The target was a SCO family protein from Bacteroidota, a member of a family known for helping to supply copper to cytochrome c oxidase. The binding site lay mainly along a helix and the loop leading into it, where exposed leucines sat among charged side chains.

Target sequence: MKKIGFFLFSLLCLLGCDKQRLPYYNTAAFTPLWPGEQKISEEKIHRIARFRFTDQFDSAVSNHTFIGKIYVANFFFTSCPSICPKMTNHLKKVQQAFISNENVMLLSHSVLPWVDSTARLQEFAKIHQINYPKWRLVTGKKGEIYTLARQSYFAEEVAGFSRDSTSFVHTEHCLLVDKHGHLRGIYNGTLELEIDRMIEDINILLMEE

The starting design was a helical minibinder of 76 residues: SAEEAERRAMAELERFAQRLMRKLRKEGPERYEDLMDELRAKFLRLAEGQSEAFRELYEEKMREARELYEELLRQQ

A model of the two together, with the target as the first chain:
């Protein structure tokens, strides 16, 4: 009776939670596509587009930088007075949780790249104790950063005001990218409880392979 | 569908509130105001186009968090 109930509970968990896998996100609606519930060929899963930017030490950062790695992507600018410091402090929890795991990285994109030189990014990293090369802060061409944010990360939009490539300053999302370039999680980076969930999800993702 | 989206939003709020209560127990009652601010922010982000049932769930989670907070204060 007690053992039968425990056995049935364990069996239901295995049937309903096929070994703790994260969903895929293919559209800006962020509708989760669960691997066990829907059969989707890998070719049809959304991938982060090609990108090439410059980090705080003038090094090139591209998709090749993250081959075989999991990374958290977000958007910021160094002169942001409150939201970006808050999100940066929350992401420092992620950095610390995975400080010894080279397969987990962070990638932060400046949305004011015409202000955020590599020297300003380096100063920002020093002030906030951002570890290199684990956490890359990147600048580059505004249009390329904004196109990537809109098309690959679905990171945009405050109330429909930002249909062009000029206004991403209000995105608070952190996005979890797996080692195949697939989007596996979306989180409000201003909320510590969301960052706690992201850390748990990264651990799940590390075990999926 | 609209019903499916609402069901997902309600489940998400429920899981968020459960994390909130675990963190409040672990870190103590001084975290209550900050965590309640996060619950409200989460609710507002999910609430656009949502039903009265969704708002009732939010109010239920606020009451549960407040009861836990008061319990933790009594233990100090």
């Amino acid at each position: 009776m007690k053992k039968i109930g425990f056995f049935l509970f364990s069996l239901l968990c295995l049937l309903g939670c096929d070994k703790q896998r994260l969903p895929y996100y293919n559209t800006a609606a962020f509708t989760p596509l669960w691997p066990g519930e829907q059969k989707i060929s890998e070719e049809k899963i959304h991938r982060i587009a090609r990108f090439r930017f410059t980090d705080q030490f003038d090094s090139a950062v591209s998709n090749h930088t993250f081959i075989g790695k999991i990374y958290v992507a977000n958007f910021f600018f160094t002169s942001c007075p409150s939201i970006c410091p808050k999100m940066t402090n929350h992401l420092k929890k992620v950095q610390q949780a995975f400080i010894s795991n080279e397969n987990v990285m962070l990638l932060s994109h400046s949305v004011l790249p015409w202000v955020d030189s590599t020297a300003r990014l380096q100063e920002f990293a020093k002030i906030h104790q951002i570890n290199y090369p684990k956490w890359r802060l990147v600048t580059g061409k505004k249009g390329e950063i904004y196109t990537l944010a809109r098309q690959s990360y679905f990171a945009e939009e405050v109330a429909g005001f930002s249909r062009d490539s000029t206004s991403f300053v209000h995105t608070e999302h952190c996005l979890l990218v797996d080692k195949h370039g697939h989007l596996r999680g979306i989180y409000n980076g201003t909320l510590e409880l969301e960052i706690d969930r992201m850390i748990e999800d990264i651990n799940i993702l590390l075990m999926e392979e | 569908s609209a019903e499916e989206a609402e069901r997902r939003a309600m489940a998400e709020l429920e899981r968020f509130a459960q994390r909130l209560m675990r963190k409040l127990r672990k870190e103590g009652p001084e975290r209550y105001e900050d965590l309640m601010d996060e619950l409200r922010a989460k609710f507002l982000r999910l609430a656009e186009g949502q039903s009265e049932a969704f708002r009732e769930l939010y109010e239920e989670k606020m009451r549960e968090a407040r009861e836990l907070y008061e319990e933790l204060l009594r233990q100090q």

All structures and binding changes described here were computed by a model, not measured. Each step made substitutions in the baseline, meaning the best design up to that point, and was compared with it.

## Step 1: R19M and R45K

Arg19, on the binder's first helix, formed a salt bridge with target Glu200 while resting against the similarly charged Arg197. Arg45, on the second helix, paired with target Glu172. With methionine and lysine in their places, the design ranked lower.

Met19 lay against target Leu193, Asp196 and Arg197, and Lys45 only grazed target His173. Losing the salt bridges may have outweighed the new packing, although contacts also shifted elsewhere.

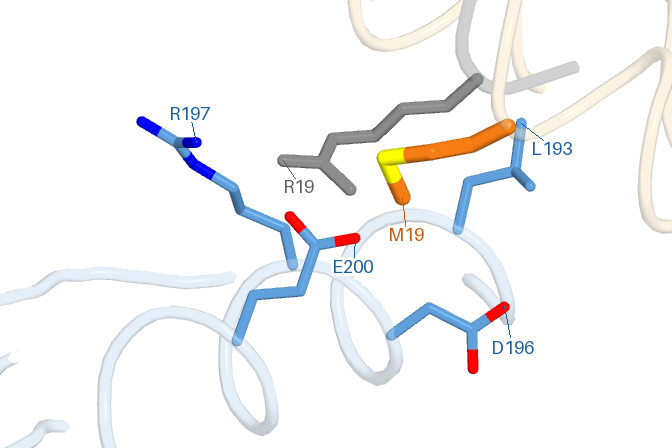
R19M near target Leu193, Asp196, Arg197 and Glu200, with the old side chain in gray, the new one in orange and target residues in blue. Only one of the repeated predictions is pictured each time, with dashes for its possible hydrogen bonds; the discussion ignores those that don't recur across predictions.

## Step 2: K23Y and E38N

Binder Lys23 formed salt bridges with target Glu192 and Asp196, and binder Glu38 hydrogen-bonded to the backbone of target Glu192 and Leu193. Substituting tyrosine and asparagine sharply reduced predicted binding.

The model could not place this variant reliably. Tyrosine lacks lysine's charge and asparagine may have been too short to reach the backbone, so either could have been responsible.

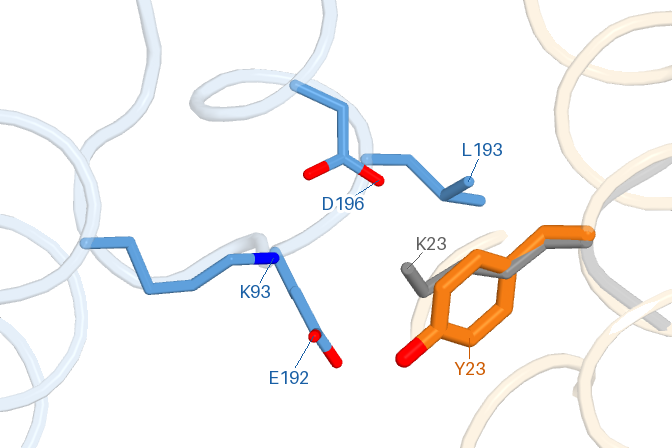
K23Y overlaid on the baseline pose, with target Lys93, Glu192, Leu193 and Asp196.

## Step 3: R45E

This substitution reversed the charge of binder Arg45, the salt-bridge partner of target Glu172. The variant ranked higher and became the baseline.

Glu45 formed a hydrogen bond with target Asn188, and binder Lys42 gained contact with target Leu191. The new partner may have let the second helix sit more favorably. A salt bridge in a model is therefore not necessarily the best use of a position.

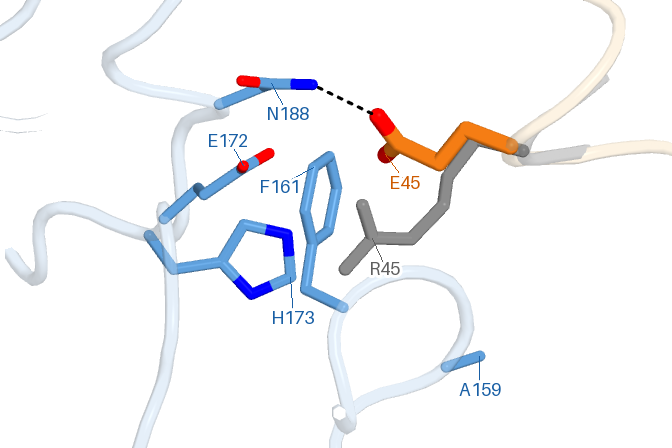
R45E among target Ala159, Phe161, Glu172, His173 and Asn188.

## Step 4: F16I

Phe16, on the binder's first helix, covered target Leu191, Leu193 and Glu194. With isoleucine there, the design was much less likely to bind, by the model.

No dependable pose emerged. Isoleucine is also hydrophobic, but it is smaller and branches close to the backbone, so it probably could not span the same surface as the flat ring.

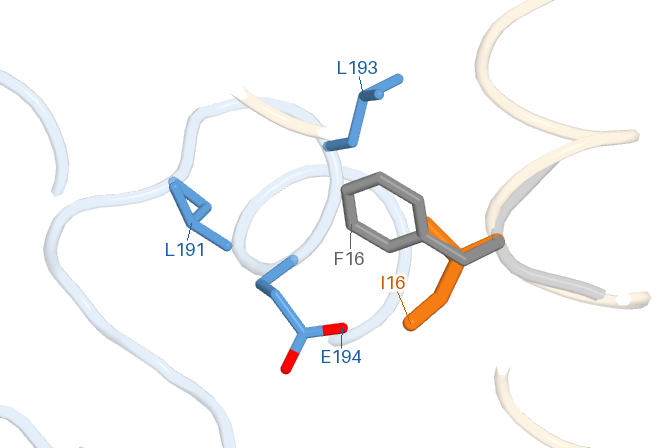
F16I overlaid on the baseline pose, with target Leu191, Leu193 and Glu194.

## Step 5: E12L

Binder Glu12 sat near another negative charge, target Glu194. Exchanging it for the neutral leucine gave a design that ranked far lower.

The binder's placement became uncertain, and the earlier contacts did not explain why. Removing an apparent repulsion was not enough to improve the prediction.

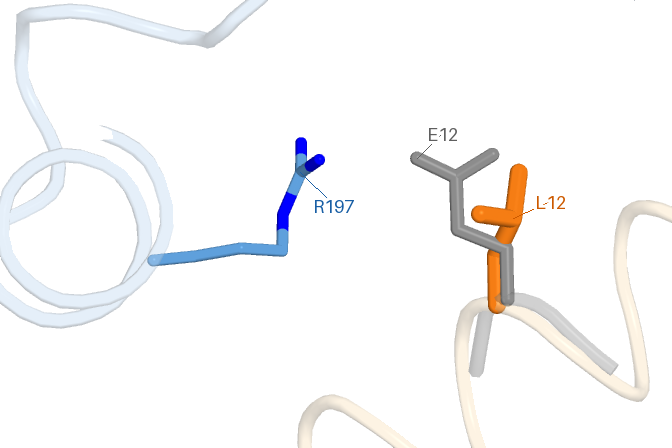
E12L shown with target Arg197.

## Step 6: L20E and L35R

Binder Leu20 and Leu35, one from each interface helix, both touched target Leu193. Once they became glutamate and arginine, the design was predicted to bind far more weakly.

The model found no convincing complex. Charged groups are costly to shield from water, which probably made them poor neighbors for the target's leucine, though the substitutions were not tested separately.

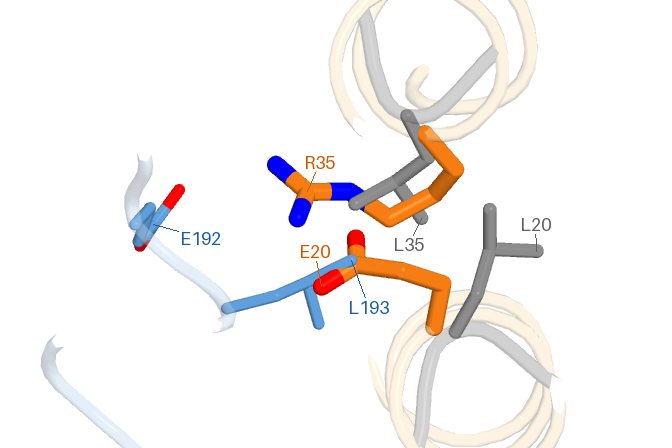
L20E and L35R overlaid on the baseline pose, with target Glu192 and Leu193.

## Step 7: R19Y

In the baseline, binder Arg19 lay along target Leu193 and Arg197 and paired with Glu200. Tyrosine in its place greatly reduced predicted binding.

There was no reliable pose to inspect. Arginine offers a long, flexible stem with a charged tip, and a rigid neutral ring plausibly could not combine packing and charge pairing in the same way.

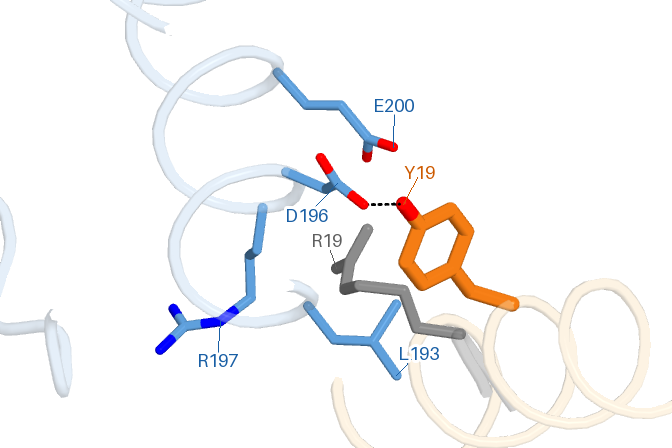
R19Y beside target Leu193, Asp196, Arg197 and Glu200.

## Step 8: E38H and E45Y

Binder Glu38 held the target backbone at Glu192 and Leu193, while binder Glu45 hydrogen-bonded to target Asn188. The variant carrying histidine and tyrosine ranked far below the baseline.

Its position on the target was unresolved. The bulky rings may have failed to reproduce the glutamates' hydrogen-bond geometry at one or both positions.

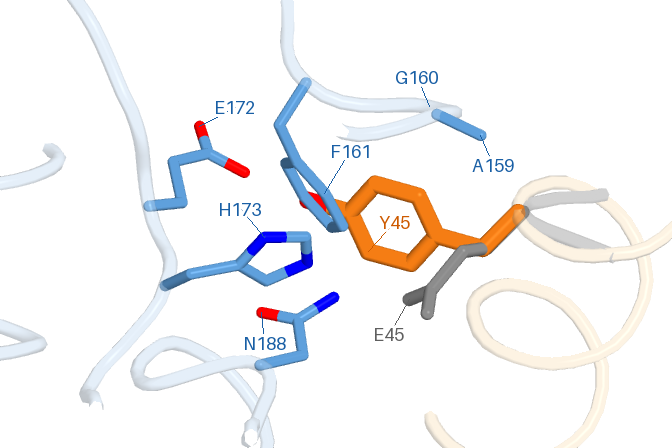
E45Y overlaid on the baseline pose, with target residues including Phe161, Glu172, His173 and Asn188.

## Step 9: F16Y and A41P

This step added a hydroxyl to binder Phe16, which touched target Leu191, Leu193 and Glu194, and put proline in place of binder Ala41, another neighbor of Leu191. By the model, binding became much less likely.

Tyr16 hydrogen-bonded to target Glu194 and Arg197, but binder positions 16, 41 and 42 all lost contact with Leu191. The new bonds apparently did not compensate, and proline, which lacks a backbone amide hydrogen, may also have distorted the second helix.

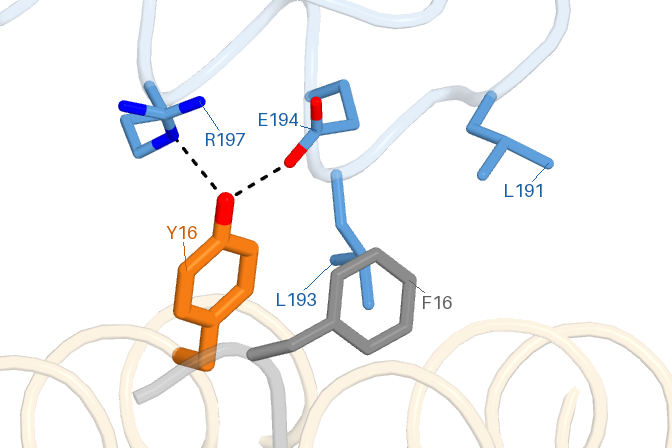
F16Y beside target Leu191, Leu193, Glu194 and Arg197.

## Step 10: R19K and L35F

Lysine replaced binder Arg19, the partner of target Glu200, and phenylalanine replaced binder Leu35, which touched target Leu193. Predicted binding fell steeply.

The model did not settle on a trustworthy arrangement. Both substitutions preserved chemical class, so lysine's shorter reach or phenylalanine's extra bulk may have been the obstacle.

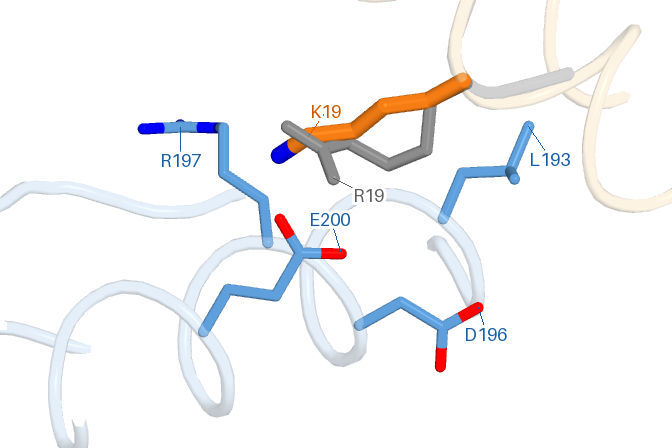
R19K overlaid on the baseline pose, with target Leu193, Asp196, Arg197 and Glu200.

## Step 11: E12M and E38Q

Binder Glu12 lay near target Glu194, and binder Glu38 made its backbone hydrogen bonds close to the acidic side chain of target Glu192. With methionine and glutamine, the design was predicted to bind more tightly, and both substitutions joined R45E in the baseline.

Gln38 kept the hydrogen bonds and added packing against target Leu193, whereas Met12 had no consistent target contact. Glutamine can accept hydrogen bonds without carrying a charge, so reduced repulsion was a plausible explanation. Each substitution removed a negative charge, however, and neither could be credited alone.

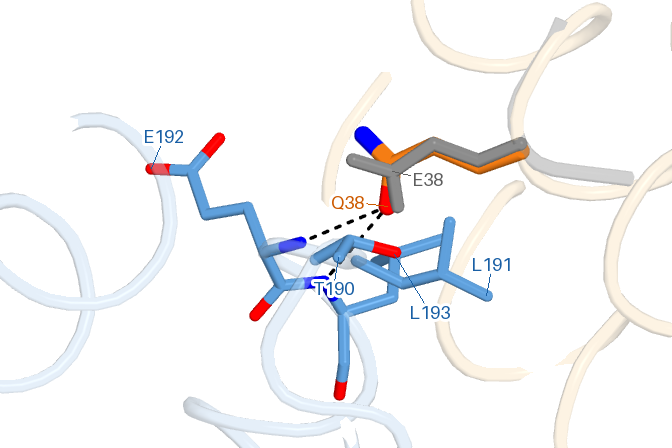
E38Q beside target Thr190, Leu191, Glu192 and Leu193.

## Step 12: E27V and K42F

Binder Glu27 had no regular partner on the target, while binder Lys42 touched target Leu191 and formed a salt bridge with Glu194. Valine and phenylalanine left predicted binding essentially unchanged, so the baseline was kept.

Phe42 still rested against both target residues, and binder Glu45 gained a hydrogen bond to target His173, though binder Phe16 and Lys23 lost some packing. Gains and losses may have balanced, suggesting that the salt bridge at position 42 was replaceable.

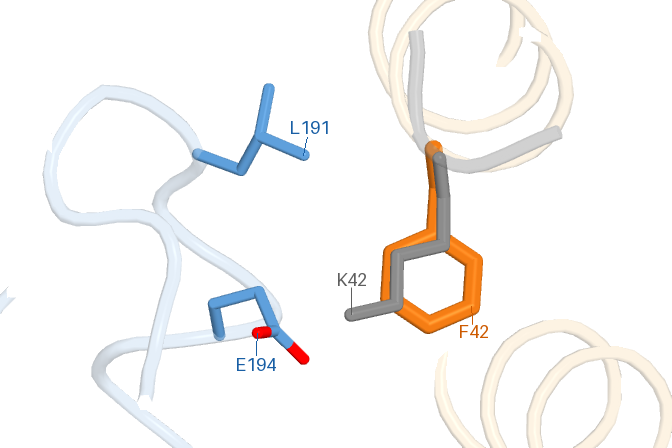
K42F beside target Leu191 and Glu194.

## Step 13: R31L

Arg31, on the binder's second helix, formed a salt bridge with target Glu192. The leucine variant ranked far lower.

Leu31 made no lasting contact with the target, and binder Lys23 lost its packing against Glu192. Because the substitution came alone, it gave fairly direct evidence that the model favored a positive partner for this glutamate.

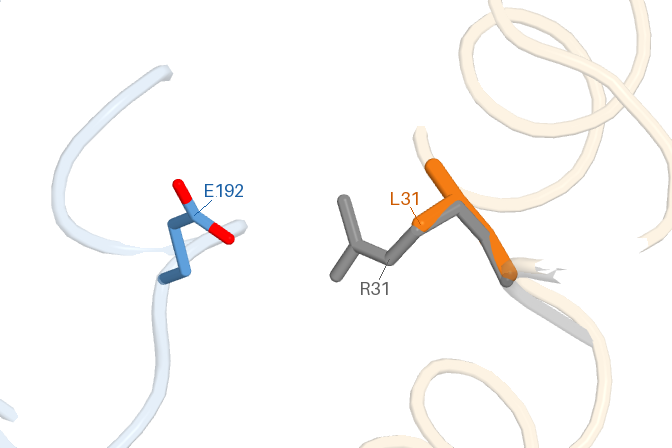
R31L shown with target Glu192.

## Step 14: K26E and R40A

Neither Lys26 nor Arg40 of the binder touched the target consistently. Changing them to glutamate and alanine reduced predicted binding.

The new residues also stayed off the target, so contacts did not account for the result. The binder did become more negative, which might have been unfavorable near an acidic site.

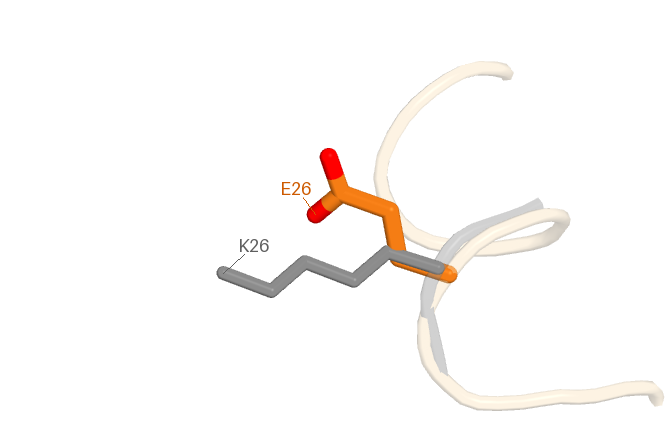
K26E, with no target residue near enough to be drawn.

## Step 15: K42N and E45P

Binder Lys42 contacted target Leu191 and Glu194, and binder Glu45 hydrogen-bonded to target Asn188. Asparagine and proline at these positions made the design far less likely to bind, by the model.

Asn42 formed a hydrogen bond with Glu194 but no longer reached Leu191, and Pro45 had no stable partner. Binder Phe16 also lost contact with Leu191 and Glu194. A helix disturbed by proline, or the shorter side chain at 42, could have loosened this patch.

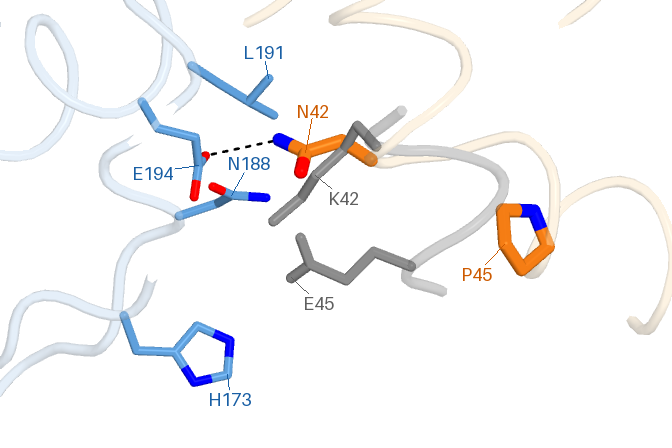
K42N and E45P with target His173, Asn188, Leu191 and Glu194.

## Step 16: Q38Y and E45T

Tyrosine replaced binder Gln38, which held the backbone of target Glu192 and Leu193, and threonine replaced binder Glu45, the partner of target Asn188. The design was predicted to bind much more weakly.

The binder adopted a different pose, with Tyr38 against target Ile83, Phe168, His170 and Glu172, and Thr45 against target Trp114 and Phe168. Tyrosine may not have fitted where glutamine had been. Here, new contacts reflected a displaced binder, which is why the overall pose deserves checking first.

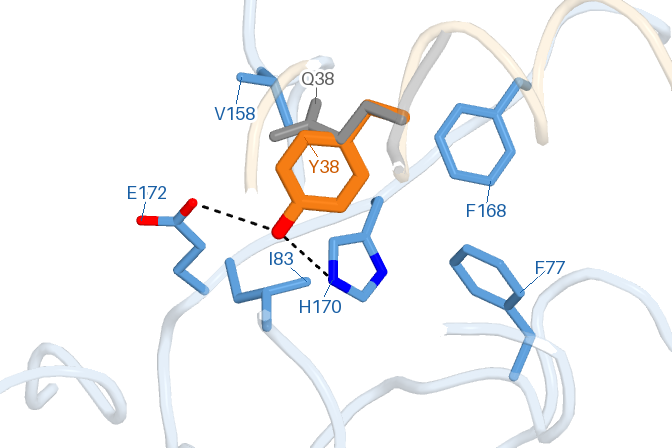
Q38Y with the earlier binder overlaid on the new pose, near target residues including Ile83, Phe168, His170 and Glu172.

## Step 17: R8K and K23A

Binder Arg8 leaned on target Pro32, while binder Lys23 touched target Leu193 and paired with Glu192 and Asp196. With lysine and alanine, respectively, the design ranked much lower.

Lys8 found a hydrogen bond to target Thr31, but Ala23 only brushed Leu193. The lost salt bridges seemed the likelier cause, although R8K could have contributed.

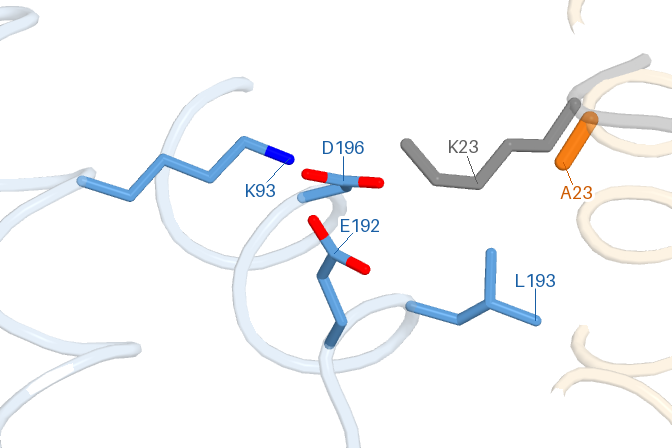
K23A beside target Lys93, Glu192, Leu193 and Asp196.

## Step 18: L20M and E45L

Binder Leu20 sat against target Leu193, and binder Glu45 hydrogen-bonded to target Asn188. Predicted binding was greatly reduced when they became methionine and leucine.

The model gave no credible placement. A leucine side chain cannot supply that hydrogen bond, and the more flexible methionine may have packed less well, but their effects could not be separated.

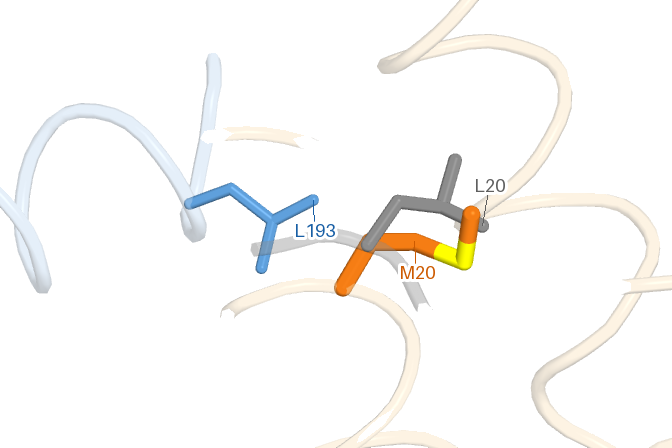
L20M shown with target Leu193.

## The resulting design

The best design was the baseline established in step 11, carrying E12M, E38Q and R45E. It ranked far higher than the starting design, and its interface was predicted with confidence.

Final sequence: SAEEAERRAMAMLERFAQRLMRKLRKEGPERYEDLMDQLRAKFLELAEGQSEAFRELYEEKMREARELYEELLRQQ

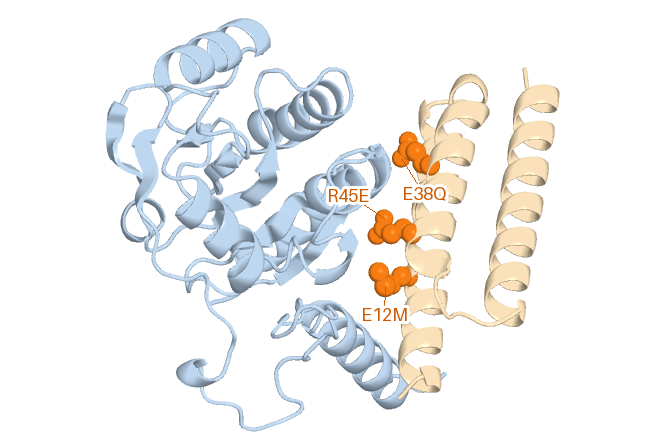
The final complex, with the target in pale blue, the binder in pale orange and side chains that differ from the start as orange spheres.

## What the predictions favored

The predictions favored hydrophobic cover for target Leu191 and Leu193, supplied by phenylalanine at binder position 16, leucines at 20 and 35, and alanine at 41. Around this center, they favored long positive side chains: binder Arg19 for target Glu200, Lys23 for target Glu192 and Asp196, and Arg31 for target Glu192. Single substitutions supported the roles of Phe16, Arg19 and Arg31, while the other evidence came from pairs.

On the binder's second helix, the preferred hydrogen-bond partners were glutamine at 38, facing the target backbone, and glutamate at 45, facing target Asn188. Gln38 was favored together with Met12, whereas leucine alone at 12 fared poorly. Position 42 accommodated lysine or phenylalanine, both large enough to reach target Leu191.

By the model, the changes to avoid were charges in the hydrophobic center, prolines within the second helix, rings at positions 19 or 38, and loss of the positive side chains facing target Glu192, Asp196 and Glu200.